# Designing a minibinder for a tetratricopeptide repeat protein

The target is a tetratricopeptide repeat protein from Actinomycetes.

Target sequence: MVDVDMVIEGGPGWGVHRVTQKMVATDPAIVREAMDRTDNPLDRVGYAIALGEIEEAKGYLAISPDTMRKKIFTGDIAREEGRYVDAARHFSLLLGEAVGTPHEAVVLQHHGKSLFMEGRYGEAVQYLTTALDGLEADGRDEMAIVYTKCALDEARRRIAQDGAAEERA

Starting binder: MTEEDIEELLENPDEEGVEEVIIYFKVRYRVQMKALERELKESDDEEEAKEIKEEMKEVEEQYEELIEVLEEKLEELEKQ

In silico complex, binder last:
Amino acid sequence: MVDVDMVIEGGPGWGVHRVTQKMVATDPAIVREAMDRTDNPLDRVGYAIALGEIEEAKGYLAISPDTMRKKIFTGDIAREEGRYVDAARHFSLLLGEAVGTPHEAVVLQHHGKSLFMEGRYGEAVQYLTTALDGLEADGRDEMAIVYTKCALDEARRRIAQDGAAEERA
Amino acid sequence: MTEEDIEELLENPDEEGVEEVIIYFKVRYRVQMKALERELKESDDEEEAKEIKEEMKEVEEQYEELIEVLEEKLEELEKQ
């Protein structure tokens, strides 16, 4: 059972876990109902990821239009499957496409999140800080700003925690 | 992409692998420079600001040299 106090709400019944940075369902029934109601396969990908239904997410992804959102979800799914090296490589290449476009900041955010989950905290801070600068300059996606700040705080905490553990060792 | 991935790609380089490494370094350069620019903007200490500017110059020079070498390699592979 997911502790709702540890989750930053993204929508009804789902959010982002403040420690793991994973998309999670706090009320799976509400998420499943929303997933059943939408006709947009990319929305269904997001809901399936929140539900932890990765094979279902892949199915919806396969029939989705080849947009930047699909390309971002492709990397997200690799990350959710624990294929962190694949996800980081995917996002690194996707950033080459996204630089100079309105998509740059969100791709930086997703790349930073993947680096965080792989344990590359110093790099994650660099990418997430750059993402945050872009998101704040745009100002239109307040939830992305909140998620990025949370991920930054946690990445910095992990760096400090690793430093303290090394000193005691 | 990791240093091990880069080393593997450059051990037996082909056009696609070299192109991927070039993209990786161009993006990493952009991210590193923006992080240093932020540090410089937030610095209140003249000595610290000087050190940051020196690091920015070193990073720029290193990436320019690296990317130039990689682009020359890509041109060689394209002629084969």
């Amino acid at each position: 059972m997911v502790d709702v106090d540890m989750v930053i709400e993204g929508g009804p019944g789902w959010g982002v876990h403040r420690v793991t940075q994973k998309m999670v369902a706090t009320d799976p029934a509400i998420v499943r109902e929303a997933m059943d109601r939408t006709d947009n396969p990319l929305d269904r990908v997001g809901y399936a990821i929140a539900l932890g239904e990765i094979e279902e997410a892949k199915g919806y992804l396969a029939i989705s239009p080849d947009t930047m959102r699909k390309k971002i979800f492709t990397g997200d799914i690799a990350r959710e499957e624990g294929r962190y090296v694949d996800a980081a490589r995917h996002f690194s290449l996707l950033l080459g496409e996204a630089v100079g476009t309105p998509h740059e900041a969100v791709v930086l955010q997703h790349h930073g999140k993947s680096l965080f989950m792989e344990g590359r905290y110093g790099e994650a801070v660099q990418y997430l800080t750059t993402a945050l600068d872009g998101l704040e300059a745009d100002g239109r996606d307040e939830m992305a700003i909140v998620y990025t700040k949370c991920a930054l705080d946690e990445a910095r905490r992990r760096i400090a925690q690793d430093g303290a553990a090394e000193e005691r060792a | 992409m990791t240093e091990e991935d880069i080393e593997e790609l450059l051990e037996n380089p082909d056009e696609e692998g070299v192109e991927e490494v070039i993209i990786y370094f161009k993006v990493r350069y952009r991210v590193q420079m923006k992080a240093l620019e932020r540090e410089l903007k937030e610095s209140d200490d003249e000595e610290e600001a000087k050190e940051i500017k020196e690091e920015m110059k070193e990073v720029e020079e290193q990436y320019e040299e690296l990317i130039e070498v990689l682009e020359e390699k890509l041109e060689e592979l394209e002629k084969q």

All structures and binding outcomes here are computed predictions, not laboratory measurements.

## Design 1

What follows from glutamine in place of Tyr24 and valine in place of Arg30, both in the binder's second helix?

Predicted affinity is lower, and the starting binder remains the working design. Tyr24 only grazes the target's Ser92 and Glu123, while Arg30 packs against its Val99 and forms a salt bridge with its Glu104. Valine cannot make that bridge, which may matter, but the mutant has no reliable modelled placement to inspect.

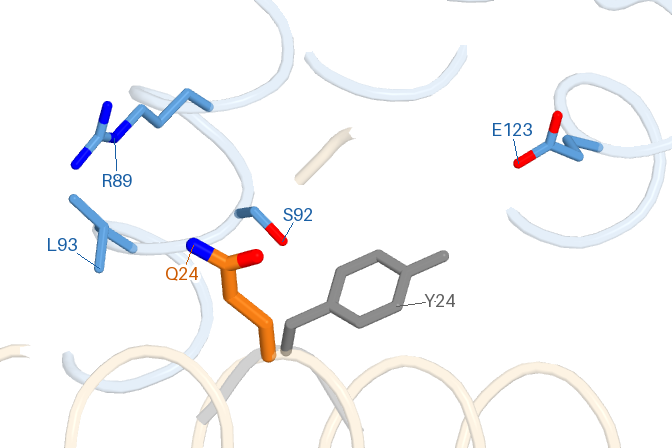
Glutamine in place of Tyr24, with target Arg89, Ser92, Leu93 and Glu123; old side chains are gray, new ones orange and target residues blue. Here and below, any dashes link polar atoms that lie close in one sampled model; the text counts only contacts that most of the models share.

## Design 2

How does the binder fare with tyrosine in place of Glu39, in its second helix?

Predicted affinity is about the same. Neither side chain makes steady contact with the target, and the mutation is not kept.

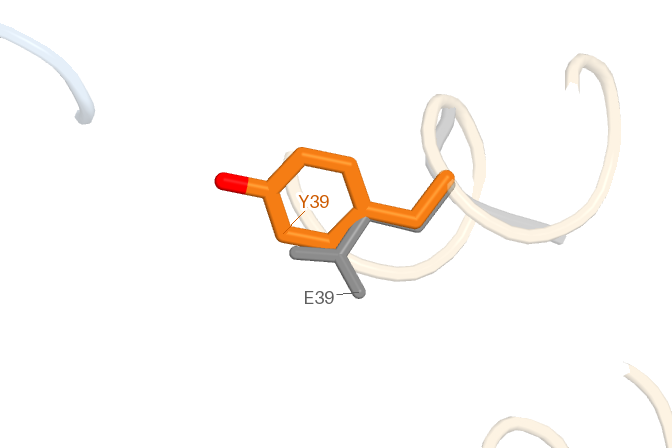
Tyrosine in place of Glu39, with no target residue close enough to draw.

## Design 3

What does isoleucine in place of the binder's Tyr24 do?

It gives much higher predicted affinity, and this becomes the working design. Where tyrosine makes only glancing contact, isoleucine packs against the target's Ser92 and Leu93. A compact, branched hydrophobic side chain probably fits this helical surface better.

Binder Val27 also gains contact with Ser92. The improvement comes even though binder Met1 loses a backbone hydrogen bond to target Arg120, and binder Arg28 now lies near that like charge.

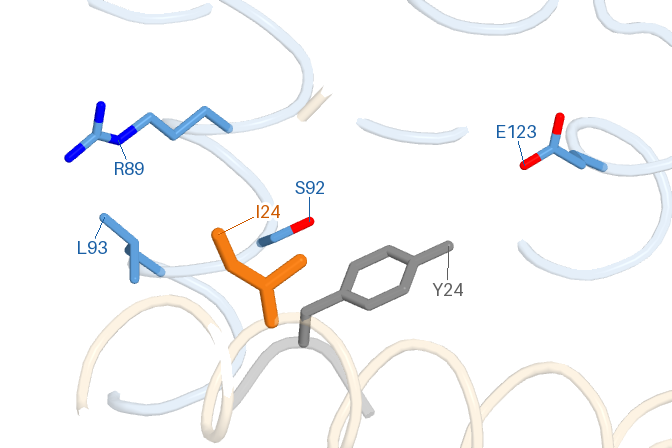
Isoleucine in place of Tyr24, with target Arg89, Ser92, Leu93 and Glu123.

## Design 4

Suppose the second helix takes tyrosine in place of Arg30 and arginine in place of Lys41. What happens?

Predicted affinity is higher, and both mutations enter the working design. Tyr30 trades the salt bridge with target Glu104 for a hydrogen bond, and packs against both that residue and target Val99. Arg41 just reaches target Asp133, where lysine has no steady partner. A ring with a polar tip plausibly suits the mixed Val99 and Glu104 patch, though the two mutations' contributions cannot be separated.

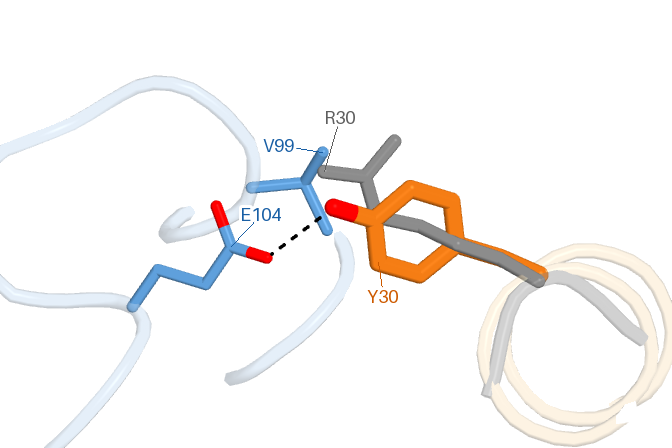
Tyrosine in place of Arg30, with target Val99 and Glu104.

## Design 5

What comes of aspartate in place of Tyr30 and glycine in place of Ala35, in the same binder helix?

The pair lowers predicted affinity and is dropped. Asp30 loses tyrosine's contacts with target Val99 and Glu104, and Gly35 loses alanine's with target Gln126. Binder Lys34 leaves target Thr130 for a salt bridge with Glu104, which apparently does not compensate. Aspartate's negative charge may sit poorly near Glu104, and glycine tends to loosen helices.

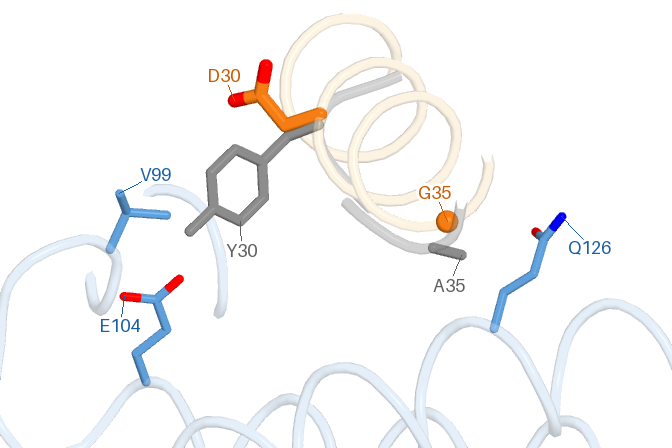
Aspartate in place of Tyr30 and glycine in place of Ala35, with target Val99, Glu104 and Gln126.

## Design 6

How does the second helix respond to tyrosine in place of Val27 and isoleucine in place of Lys34?

Predicted affinity is lower, so neither is kept. Tyr27 retains valine's contact with target Leu95 and extends to target Gly96 and Val99, while Ile34 packs on target Thr130 as lysine does. The contacts do not explain the decline, but they show that touching more of the target need not help.

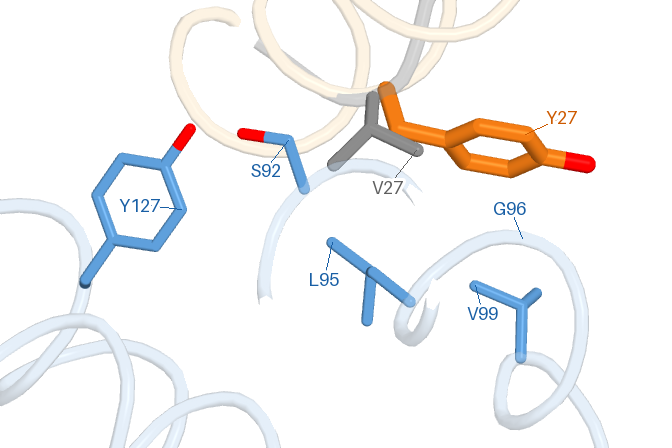
Tyrosine in place of Val27, with target Ser92, Leu95, Gly96, Val99 and Tyr127.

## Design 7

What about valine in place of Tyr30 and phenylalanine in place of its binder neighbour Val31?

Predicted affinity is far lower, and the working design stands. No trustworthy bound arrangement emerges, so any explanation is tentative. Valine cannot reproduce Tyr30's hydrogen bond to target Glu104, and phenylalanine may be too bulky where Val31 rests against target Gln126 and Tyr127.

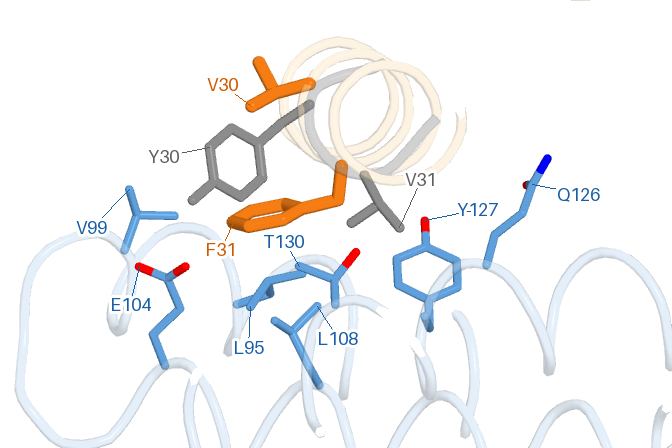
Phenylalanine in place of Val31 and valine in place of Tyr30, with target residues including Val99, Glu104, Gln126 and Tyr127.

## Design 8

What is the effect of leucine in place of Val31 and valine in place of Lys34, a helical turn apart in the binder?

The result is much lower predicted affinity, and both are discarded. Leu31 keeps contact with target Tyr127 but exchanges target Gln126 for Thr130, which the short Val34 now only brushes. Binder Met1 gains contact with target Arg89. As in design 7, a larger residue at 31 may disturb the fit, though the accompanying mutation could be responsible.

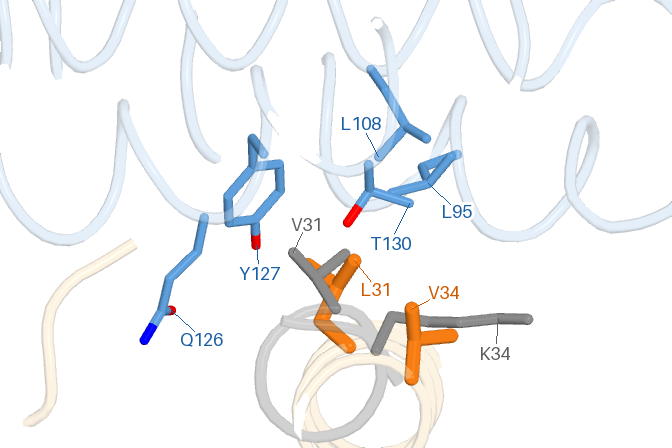
Leucine in place of Val31 and valine in place of Lys34, with target Leu95, Leu108, Gln126, Tyr127 and Thr130.

## Design 9

How does the binder do with lysine in place of both Glu20 and Tyr30 in its second helix?

Predicted affinity falls sharply, and the pair is set aside. Lys20 still packs on target Leu93, but loses glutamate's salt bridge with target Arg89 and brings a like charge to that area. Lys30 only skims target Val99 and, despite its positive charge, does not pair with target Glu104. Binder Ile23 also loses Leu93, while binder Met1 picks up Arg89. Lost polar pairing at either mutated site could contribute.

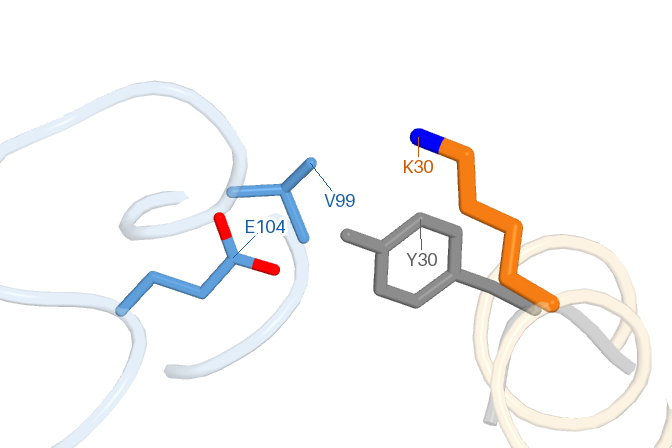
Lysine in place of Tyr30, with target Val99 and Glu104.

## Design 10

What happens with phenylalanine in place of both Val27 and Tyr30 in the binder?

Predicted affinity is lower, leaving the working design unchanged. Phe27 spreads from target Leu95 onto Gly96 and Val99, as tyrosine does in design 6. Phe30 lacks the hydroxyl that bonds to target Glu104, and makes only faint contact with it and Val99. That hydroxyl may hold the ring in position, but the bulk at 27 is also a possible cause.

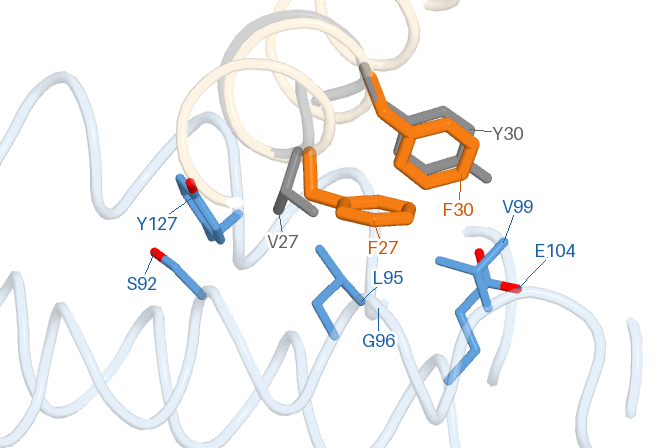
Phenylalanine in place of Val27 and Tyr30, with target residues including Leu95, Gly96, Val99 and Glu104.

## Design 11

What follows from glutamate in place of Asp5 in the first helix and methionine in place of Arg38 in the second?

Predicted affinity barely moves, and neither is carried forward. Glu5 gains a glancing contact with target Val85. Arg38 packs on target Thr129, hydrogen bonds to its backbone and forms a salt bridge with target Asp133. Methionine gives up the polar bonds but packs on both residues and on Thr130, suggesting that packing can substitute for charge here.

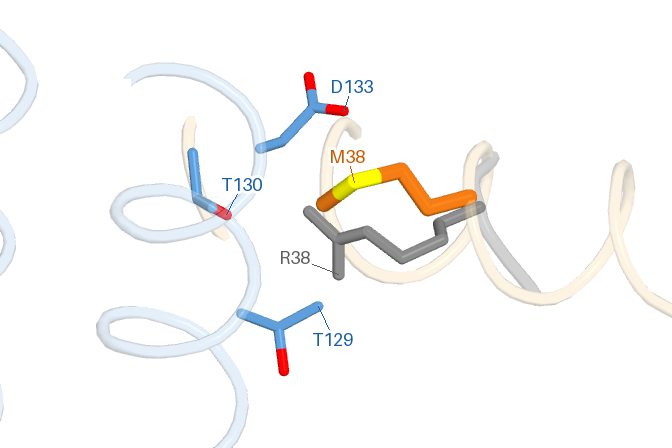
Methionine in place of Arg38, with target Thr129, Thr130 and Asp133.

## Design 12

What does tryptophan in place of the binder's Glu20 bring?

Predicted affinity is far lower, so glutamate stays. Tryptophan packs on target Arg89 and Leu93, but the salt bridge with Arg89 is gone. With no other mutation present, the loss belongs to this position. Together with design 9, it suggests that the negative charge matters more than added surface.

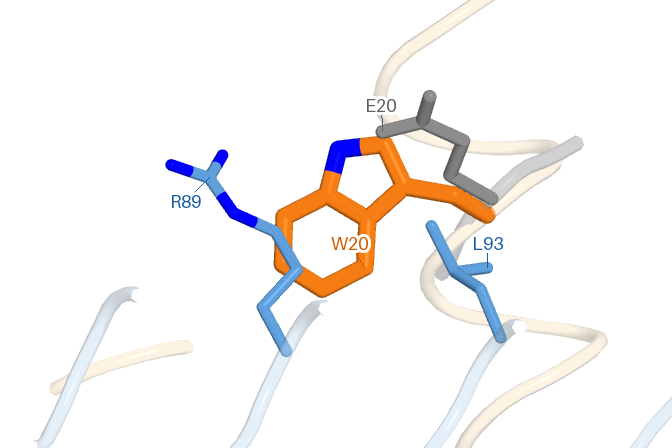
Tryptophan in place of Glu20, with target Arg89 and Leu93.

## Design 13

How about leucine in place of Val21 in the second helix and alanine in place of Lys50 in the third?

Predicted affinity is essentially unchanged, and the pair is not adopted. Neither position engages the target steadily, before or after.

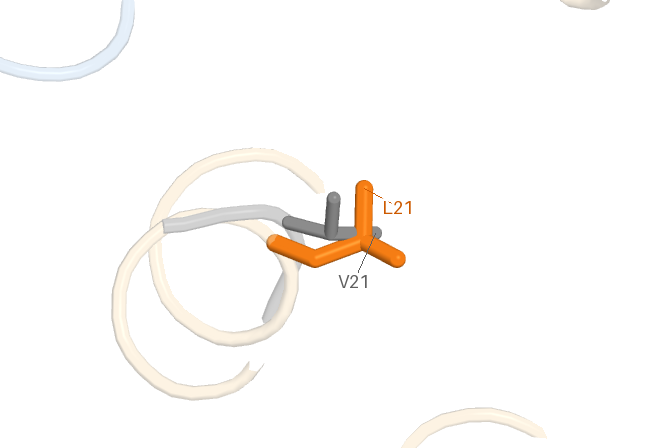
Leucine in place of Val21, with no target residue close enough to draw.

## Design 14

What results from tyrosine in place of Arg38 in the second helix and histidine in place of Leu66 in the third?

Predicted affinity is higher, and the working design takes both. Tyr38 packs against target Thr129 and Asp133 without arginine's polar bonds, again suggesting that an uncharged side chain can serve here. Binder Arg28 also no longer sits close to target Arg120, which may ease repulsion. Position 66 has no steady target contact either way, but an indirect contribution cannot be excluded.

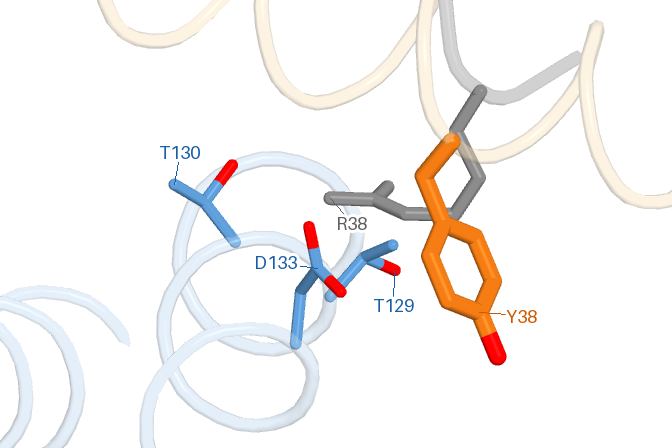
Tyrosine in place of Arg38, with target Thr129, Thr130 and Asp133.

## Design 15

What comes of arginine in place of Glu7 in the first helix and isoleucine in place of Met33 in the second?

Predicted affinity stays about level, so neither is retained. The old and new side chains all lack a lasting partner on the target.

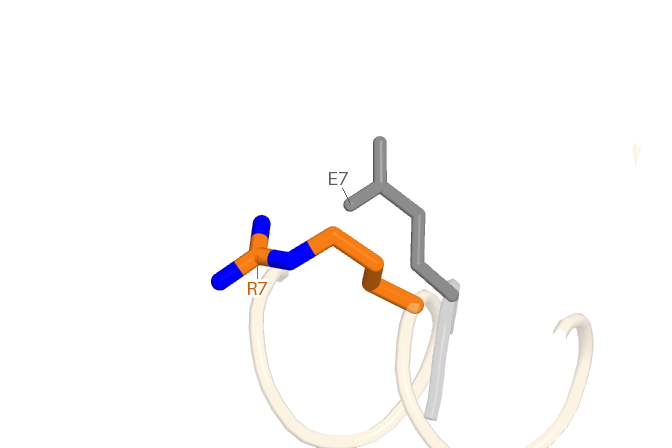
Arginine in place of Glu7, with no target residue close enough to draw.

## Design 16

What does lysine in place of Glu11, in the binder's first helix, do?

It leaves predicted affinity much the same and is not kept. The charge reversal probably matters little because neither residue makes steady contact with the target.

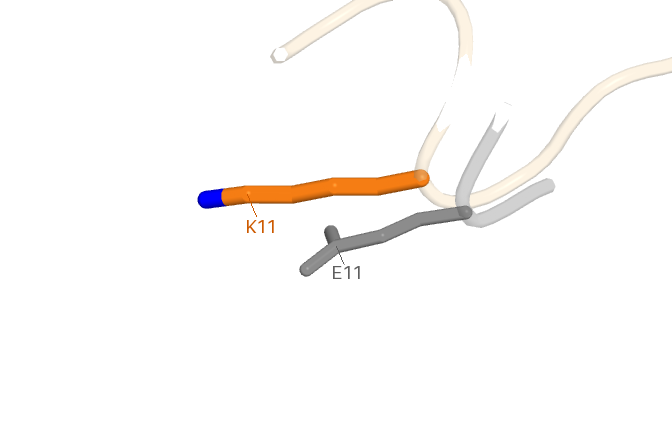
Lysine in place of Glu11, with no target residue close enough to draw.

## What this target wants from a binder

Design 14 is the best overall, carrying Ile24, Tyr30, Tyr38, Arg41 and His66. Its predicted affinity is much higher than the starting binder's, and its interface is modelled with confidence.

Final binder: MTEEDIEELLENPDEEGVEEVIIIFKVRYYVQMKALEYELRESDDEEEAKEIKEEMKEVEEQYEEHIEVLEEKLEELEKQ

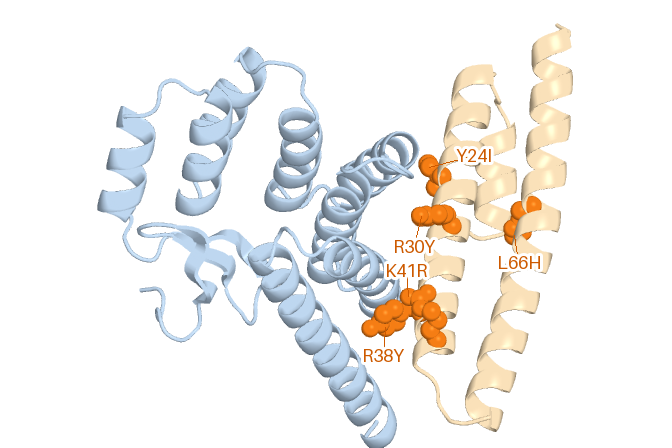
The final complex, with the target pale blue, the binder pale orange and the side chains that differ from the start as orange spheres.

The binder's second helix carries the interface. The clearest preferences in the predictions, each seen through a lone mutation, are glutamate at 20, paired with target Arg89, and a compact hydrophobic isoleucine at 24, against target Ser92. Binder Ile23 adds packing on target Leu93.

The other preferences come from paired mutations and are less certain. The predictions favor small nonpolar residues at 27, 31 and 35: valine against target Leu95, valine against target Gln126 and Tyr127, and alanine against Gln126. At 30 they favor tyrosine, which covers target Val99 and hydrogen bonds to target Glu104. Farther along, they favor lysine at 34 on target Thr130, tyrosine at 38 on target Thr129 and Asp133, and arginine at 41, which forms a salt bridge with Asp133 in the final model.

They weigh against removing the negative charge at 20, enlarging 27 or 31, shortening 34, or giving up Tyr30's ring and hydroxyl. Mutating only positions that lack steady target contact makes little predicted difference.